# Mutating an antibody Fv against a DUF721 domain protein

The target is a DUF721 domain-containing protein from a Bacteroidota bacterium: MARRSNQQPLSEVIRELMSNYRLEGKLQKARIIEAWPQVTGEMITNHTRDLYFKGSKLFVKLDSPALKTELSYQKSQIIKSLNEIVGQEIVSDIIFS

The starting Fv, with its heavy (HC) and light (LC) chains each numbered sequentially: VH: QVQLVQSGAEVKKPGSSVKVSCKASGGIRAALYLSWVRQAPGQGLEWMGWIFGLDGKTNYAQKFQGRVIITADESSNTAYMELNSLKSEDTAVYYCAKYVFHAGSIGSNYDIFTIDIWGQGTMVTVSS VL: DIVLTQTPLSLPVSLGDQASISCRSSQSLVKKKGKPLLHWYLQKPGQSPKLLIYKVSNRASGVPDRFSGSGSGTDFTLKISRVEAEDLGVYFCSQYLADTPTTFGAGTKLELK

The two are predicted to dock like this:
């Protein structure tokens, strides 16, 4: 394995920074998805059919209109709890479908 | 938000039955967990049981096992609590109450629902 | 069943006083990791109970910050930093573990001297 020069081109430094930022963002989104059962509990988790990010928005598919309505009343609390688990502002909004 | 409106006051004789209704705005499924709680005059609150709006499963307090029946009618958006073999000790205000979801914190994933929305209460008087 | 013991049963106060109400459970209110499942309700005369505090220390929507809850293990406390006339009534503690019956304390009546 060849040793790296101490004087890297600026474009390579920027690329490494951007790559690490993207990796960290994907890791934090995965941690948010893993935290869903902890924040919503077993019953709501069992009725959650899909859970994915588009940008900073978390999309949640529930198999019950009643649960969608119930969670919509608590959207701000859910966002706060999810972001607290990760320690930073990853989720900006939740979209229930 | 869900609103709970109960049927009016009732006067019953010992040995009879009472059936109190609780209409949920948005329907019984939207209410999710509904509990029945009673309060005798000058006394504390006593939980009787709950019904889960999605599947109709019930859970009754041991004191009321065999005397209480909690049901739901989706077509009328109404839950019912029927108490049989009435005694004077059953004189009380009967409340229906909804458990409301409150998002969990770190390390808490089994304690999400807390009774929060209450009906106005139904006075049931059992007298000879 | 889990027994909740409240003290005192009657608490005479003057407006502006600090008030403190205790609730002791017969067993731990934590099923697994997490906050104890201890809640506080206020019932004003002629009204249905209203949720004040859930899971020991979380104020329900619209509850003034003069209300605070604390505790751990089996010992829990509700404090009112400055009692106002609208705070008068009966305070109940309550618990719910997912696989146990909900139970209530006997209540503490907060009333004017």
């Amino acid at each position: 394995m060849a040793r790296r020069s101490n004087q890297q081109p600026l474009s390579e430094v920027i690329r490494e920074l951007m790559s690490n930022y993207r990796l960290e963002g994907k890791l934090q989104k995965a941690r948010i998805i893993e935290a869903w059962p902890q924040v919503t509990g077993e019953m709501i988790t069992n009725h959650t059919r899909d859970l994915y990010f588009k940008g900073s928005k978390l999309f949640v598919k529930l198999d019950s209109p009643a649960l969608k309505t119930e969670l919509s009343y608590q959207k701000s609390q859910i966002i706060k709890s999810l972001n607290e688990i990760v320690g930073q502002e990853i989720v900006s909004d939740i979209i229930f479908s | 938000q869900v609103q709970l409106v109960q049927s009016g006051a009732e006067v019953k004789k010992p040995g009879s039955s009472v059936k109190v209704s609780c209409k949920a705005s948005g329907g019984i499924r939207a209410a999710l967990y509904l509990s029945w709680v009673r309060q005798a005059p000058g006394q504390g609150l006593e939980w009787m049981g709950w019904i889960f709006g999605l599947d109709g499963k019930t859970n009754y307090a041991q004191k009321f096992q065999g005397r209480v029946i909690i049901t739901a009618d989706e077509s009328s958006n109404t839950a019912y609590m029927e108490l049989n073999s009435l005694k004077s000790e059953d004189t009380a205000v009967y409340y229906c109450a909804k458990y409301v979801f409150h998002a969990g914190s770190i390390g808490s994933n089994y304690d999400i629902f807390t009774i929060d929305i209450w009906g106005q209460g139904t006075m049931v008087t059992v007298s000879s | 069943d889990i027994v909740l013991t409240q003290t005192p049963l009657s608490l005479p106060v003057s407006l502006g006083d600090q008030a403190s109400i205790s609730c002791r459970s017969s067993q731990s209110l934590v099923k697994k990791k997490g906050k104890p499942l201890l809640h506080w309700y206020l019932q004003k005369p002629g009204q249905s109970p209203k949720l004040l505090i859930y899971k020991v220390s979380n104020r329900a929507s619209g509850v003034p910050d003069r209300f605070s809850g604390s505790g751990s293990g089996t010992d829990f406390t509700l404090k009112i930093s400055r009692v106002e006339a609208e705070d008068l009534g009966v305070y109940f503690c309550s618990q719910y573990l997912a696989d146990t019956p909900t139970t209530f304390g006997a209540g503490t009546k907060l009333e004017l001297k």

All structures and outcomes here are model predictions, not laboratory measurements.

## 1. HC G104A and D111P

In CDR-H3, G104 hydrogen-bonds through its backbone to target V39 and S81, while D111 has no steady contact. With both mutations, the binder is predicted to bind more tightly.

A104 keeps those bonds and packs against V39, and P111 settles onto target V39, T40 and G41. Added nonpolar contact plausibly helps, though neither mutation is isolated. This variant becomes the parent, the best design so far and the base for further mutations.

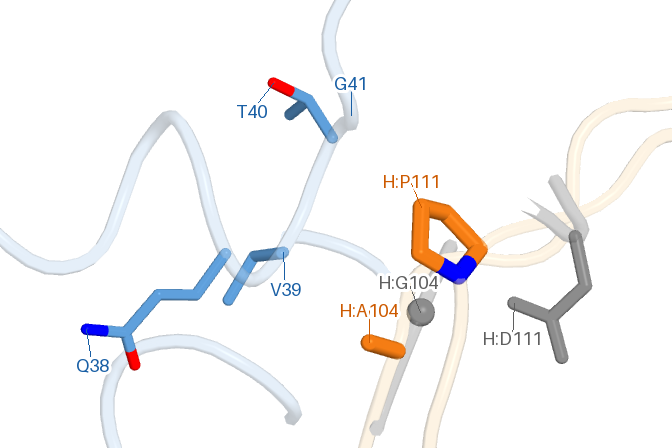
HC G104A and D111P beside target Q38 to G41, with old side chains gray, new ones orange and target residues blue. These views use one predicted model apiece and draw its polar contacts as dashes; the text goes by what most predictions agree on, which may be fewer bonds.

## 2. HC F101L and P111R

F101 lies against target T40, I44, L71 and I78, and P111 covers V39 to G41. The variant's predicted grip is far looser than before.

No reliable pose emerges. Leucine may underfill the hydrophobic patch, or arginine may be too long and charged for proline's spot.

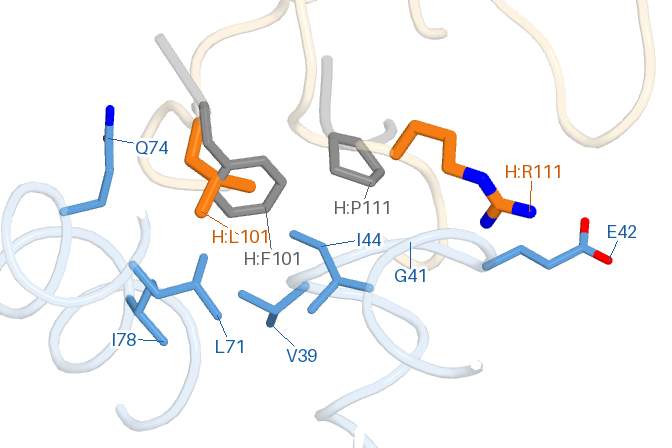
HC F101L and P111R near target V39, G41, I44, L71 and I78.

## 3. HC K98Y and P111Y

K98, at the base of CDR-H3, forms a salt bridge with target E70, while P111 rests on V39 to G41. The computed result is a large loss relative to the parent.

The model cannot place this variant confidently. Tyrosine cannot supply the charge pair and may crowd position 111, so either mutation could be responsible.

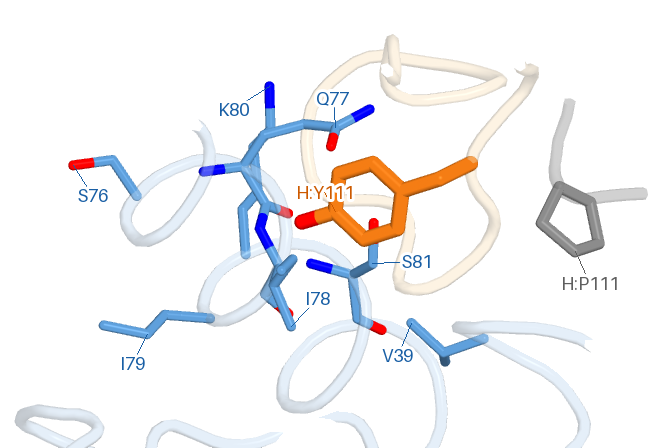
HC P111Y, overlaid on the parent's pose, with target V39 and S76 to S81.

## 4. HC F52W and L54Y

In CDR-H2, F52 touches target M43 and L54 touches H47. Computationally, the variant binds unfavorably compared with the parent.

W52 keeps M43, and Y54 reaches target S64 as well as H47. However, HC L32 loses target L67 and E70, suggesting that the larger rings shift neighboring CDR-H1.

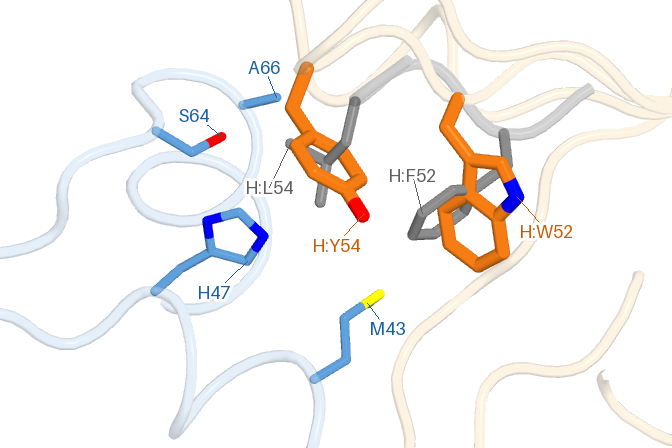
HC F52W and L54Y with target M43, H47, S64 and A66.

## 5. HC F101Y and I106E

F101 occupies the patch around target I44 and L71, and I106, further along CDR-H3, leans on target E84. Predicted binding trails the parent's by a wide margin.

There is no trustworthy pose to inspect. A hydroxyl among hydrophobic residues could be costly, as could a carboxylate beside E84.

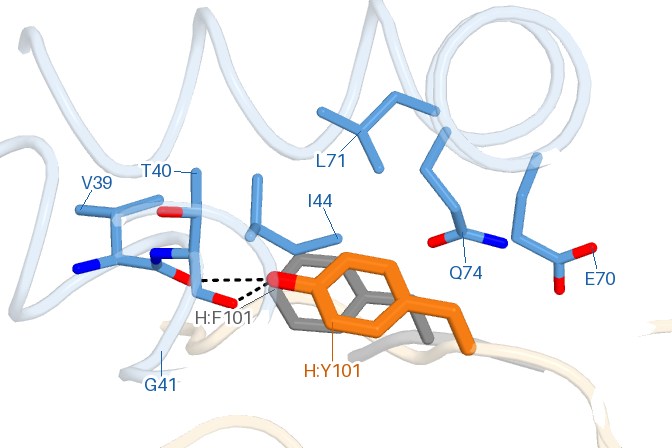
HC F101Y with target V39 to G41, I44, E70, L71 and Q74.

## 6. HC R29Y

R29, in CDR-H1, lies along target A66 and T69. With tyrosine there, binding should persist essentially unchanged.

Y29 makes no steady contact, while HC F101 picks up target E70 and Q74, perhaps compensating. The parent keeps its arginine.

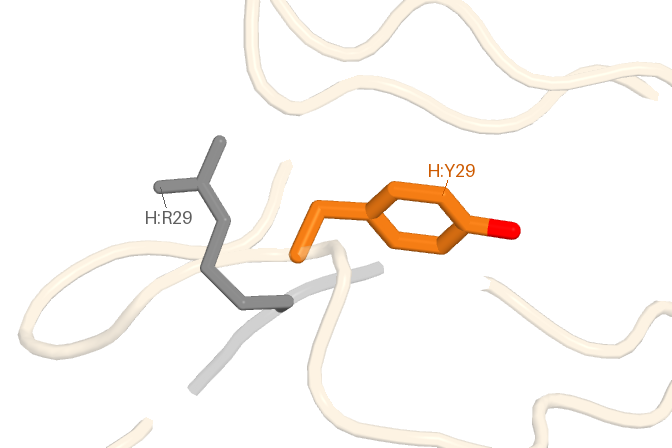
HC R29Y, with the parent overlaid on the variant's pose.

## 7. HC F52Y, L54N and A103T

F52 and L54 contact target M43 and H47. In CDR-H3, A103 sits against target V39 and I78, its backbone bonded to Q77. Following these mutations, the binder is expected to bind much less tightly.

Its placement is uncertain. All three mutations add polar groups at packing positions, a plausible cost that cannot be assigned to any one.

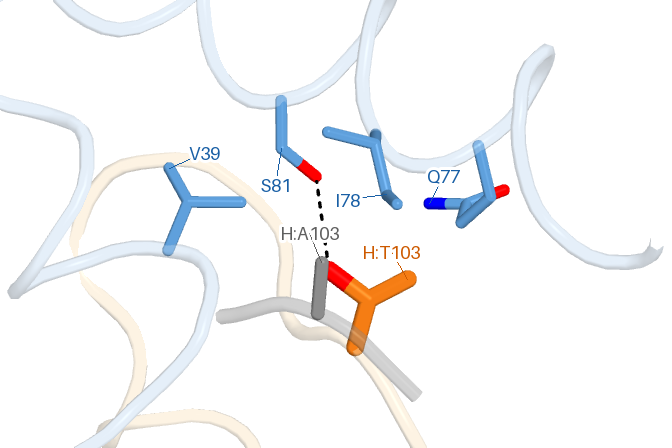
HC A103T with target V39, Q77, I78 and S81.

## 8. HC A103S

Here only the alanine against target V39 and I78 changes. The modelled grip is far looser than the parent's.

Again, no dependable pose is found. Serine adds just a hydroxyl, so this spot probably tolerates polar groups poorly, which would also fit the threonine variant.

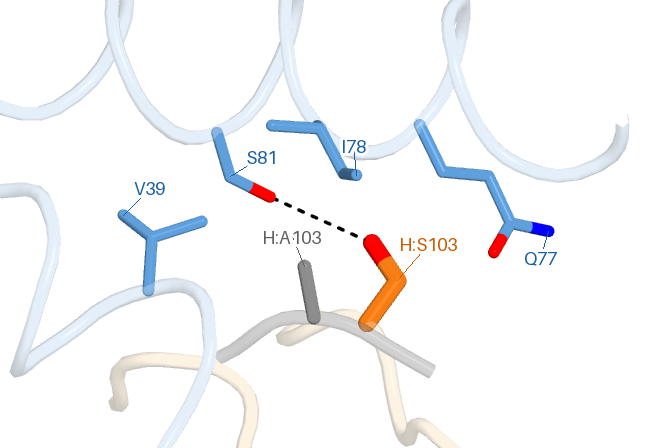
HC A103S with target V39, Q77, I78 and S81.

## 9. HC V100L

V100, in CDR-H3, packs against target Y73 and Q74. The predicted result is a gain over the parent.

L100 only grazes target E70 and Q74, so its own contacts do not explain this. The benefit may be indirect, since HC R29 now packs against E70 and bonds to it through the backbone. This variant becomes the parent.

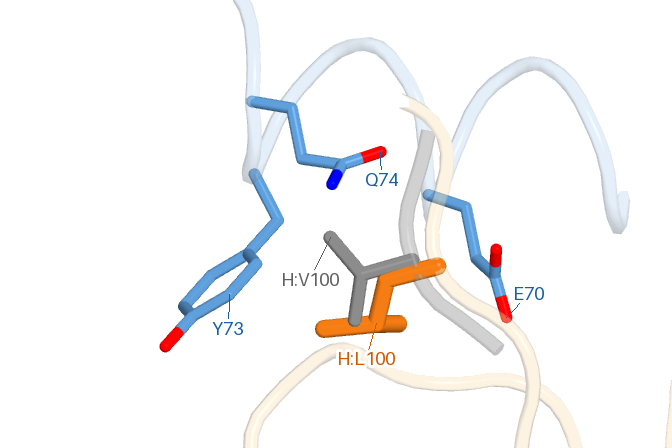
HC V100L with target E70, Y73 and Q74.

## 10. HC A31I

A31, in CDR-H1, has no steady target contact. Computationally, the isoleucine variant compares unfavorably with the parent.

I31 finds no partner either, and HC R29 loses target A66, T69 and its bond to E70. The branched side chain probably disturbs the loop.

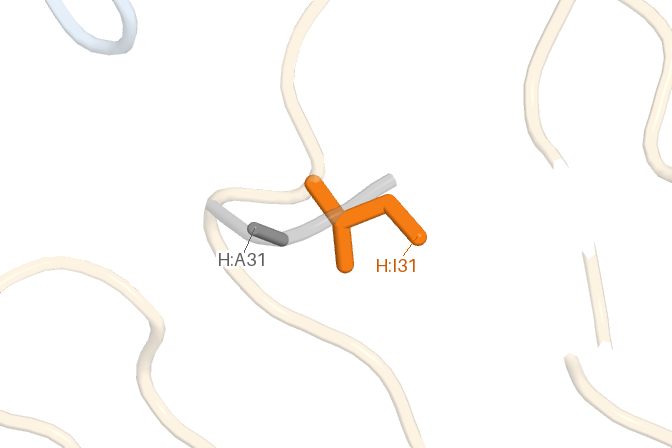
Close-up of HC A31I.

## 11. HC A30N and I106P

A30, in CDR-H1, makes no lasting contact, while I106 rests on target E84. Predicted binding falls far behind the parent's.

N30 gains nothing and P106 still touches E84. Elsewhere, HC R29, L32 and L54 lose packing against target E70, A66 and M43, respectively. Altered loop shapes could be the cause.

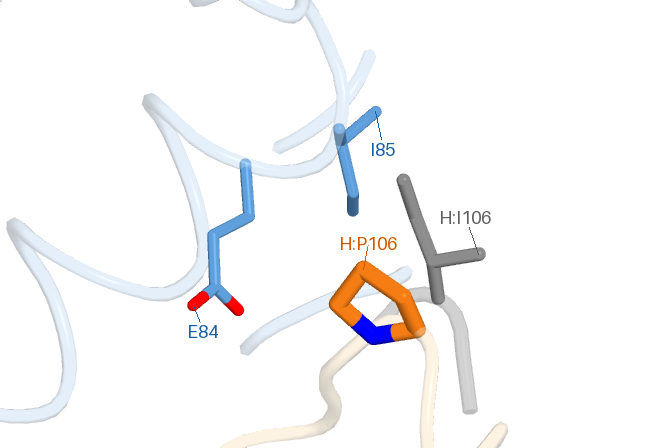
HC I106P with target E84 and I85.

## 12. HC A103P

In this parent, A103 touches target I78 and bonds through its backbone to Q77. With proline, binding should remain about the same.

P103 contacts target V39, Q77, I78 and S81, but the hydrogen bond disappears, so the effects may cancel. Unlike serine, this compact nonpolar residue seems tolerated. The parent keeps alanine.

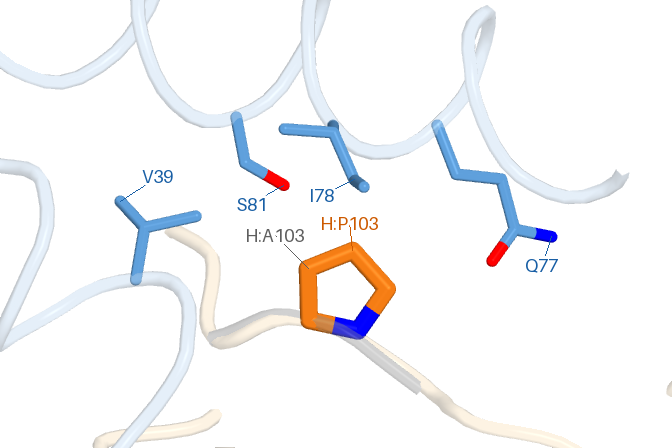
HC A103P with target V39, Q77, I78 and S81.

## 13. HC I28D, R29K and L100H

I28, in CDR-H1, brushes target E70. R29 engages A66, T69 and E70, and L100 skims E70 and Q74. This variant is predicted to bind far less tightly.

The pose is unresolved. Aspartate near E70 could be repulsive, but the other two mutations also alter that neighborhood.

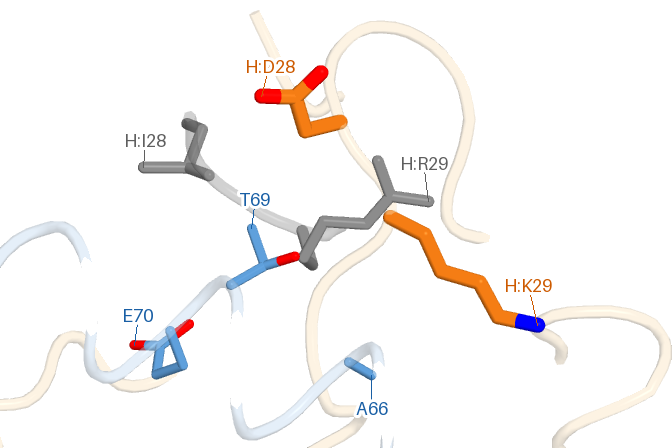
HC I28D and R29K with target A66, T69 and E70.

## 14. HC R29Q, L32N and S105E

R29 and L32 together cover target A66, L67, T69 and E70, while S105, in CDR-H3, lightly touches S81 and E84. The expected grip is much looser than before.

No convincing complex is modelled. Likely liabilities are a polar amide against L67 and an acid near E84, though neither is tested alone.

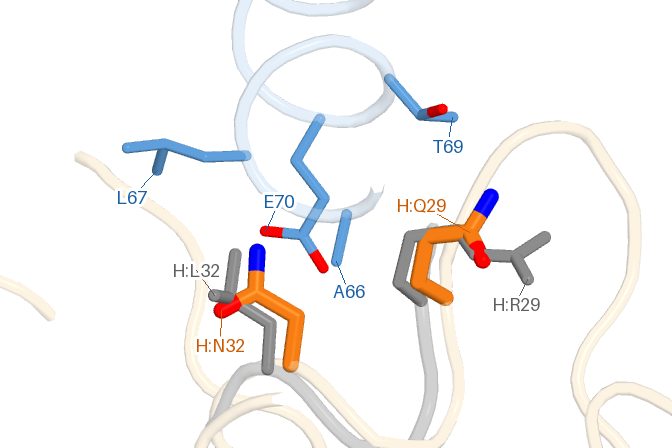
HC R29Q and L32N, overlaid on the parent's pose, with target A66, L67, T69 and E70.

## 15. HC S105F and I106L

S105 sits at the edge of target S81 and E84, and I106 packs on E84. The computed outcome is a large loss against the parent.

F105 only skims target Q77, S81 and E84, while L106 keeps E84. Further away, HC R29 loses T69 and its E70 bond, and HC V2 loses Y73. The ring may shift the binder while gaining little on this polar surface.

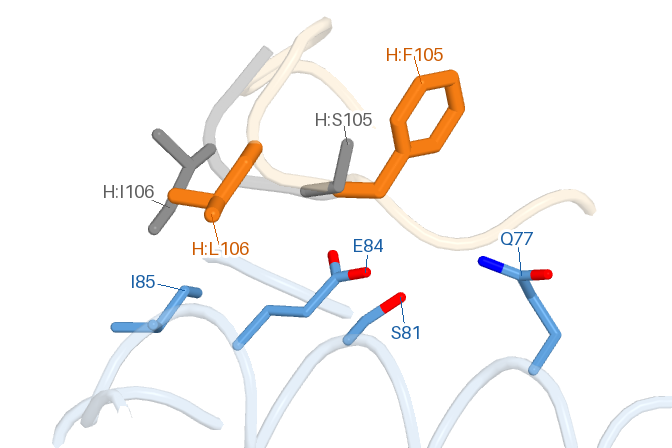
HC S105F and I106L with target Q77, S81, E84 and I85.

## 16. HC A103P, A104G and I106V

A103 contacts target Q77 and I78, A104 packs on V39 and bonds to V39 and S81, and I106 touches E84. Computationally, this variant binds favorably compared with the parent.

P103 packs against Q77 and I78, G104 keeps both backbone bonds, and V106 reaches target I85 as well as E84. HC S105 gains hydrogen bonds to target Q38 and E84. Since A103P alone is neutral, the smaller neighbors, or the combination, probably let the loop seat better. All three are kept.

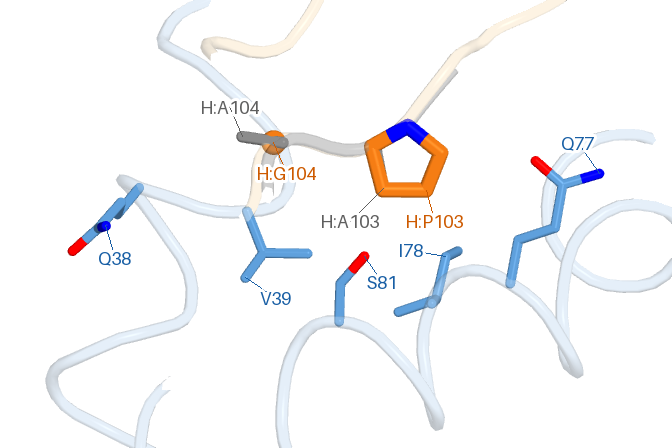
HC A103P and A104G with target Q38, V39, Q77, I78 and S81.

## The final design

Variant 16 is the best overall, predicted to bind far better than the start. It carries HC V100L, A103P, I106V and D111P, with position 104 back to glycine.

Its sequence: VH: QVQLVQSGAEVKKPGSSVKVSCKASGGIRAALYLSWVRQAPGQGLEWMGWIFGLDGKTNYAQKFQGRVIITADESSNTAYMELNSLKSEDTAVYYCAKYLFHPGSVGSNYPIFTIDIWGQGTMVTVSS VL: DIVLTQTPLSLPVSLGDQASISCRSSQSLVKKKGKPLLHWYLQKPGQSPKLLIYKVSNRASGVPDRFSGSGSGTDFTLKISRVEAEDLGVYFCSQYLADTPTTFGAGTKLELK

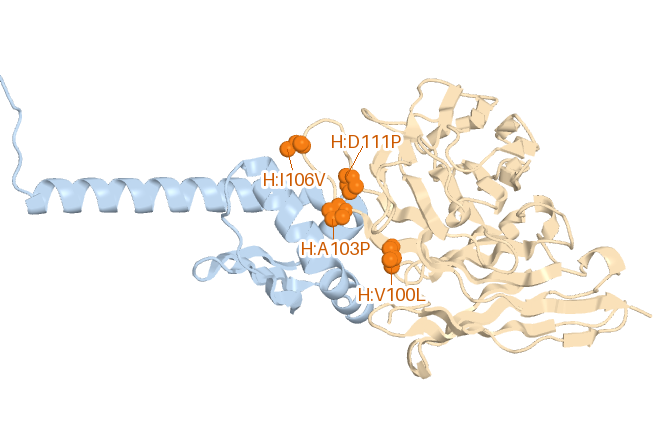
The final complex, target pale blue and binder pale orange, with side chains that differ from the start as orange spheres.

## What this target wants

The predictions favor an HC interface centered on CDR-H3, with no steady LC contact. HC F101 fills the patch at target T40, I44 and L71, and HC K98 pairs with target E70. Compact nonpolar residues suit HC 103, against target I78, and HC 111, over V39 to G41. HC G104, S105 and V106 supply hydrogen bonds and light packing at target Q38, V39, S81, E84 and I85, and leucine is favored over valine at HC 100.

Around that core, hydrophobic HC L32, F52, L54 and F113 cover target L67, M43 and H47, while HC R29 lies along A66, T69 and E70.

The clearest things to avoid are a hydroxyl at HC 103 and bulk at HC 31. Less certainly, because they appear only in combinations, the predictions disfavor replacing HC K98 or F101, enlarging HC 52, 54, 105 or 111, and placing acids near target E70 or E84.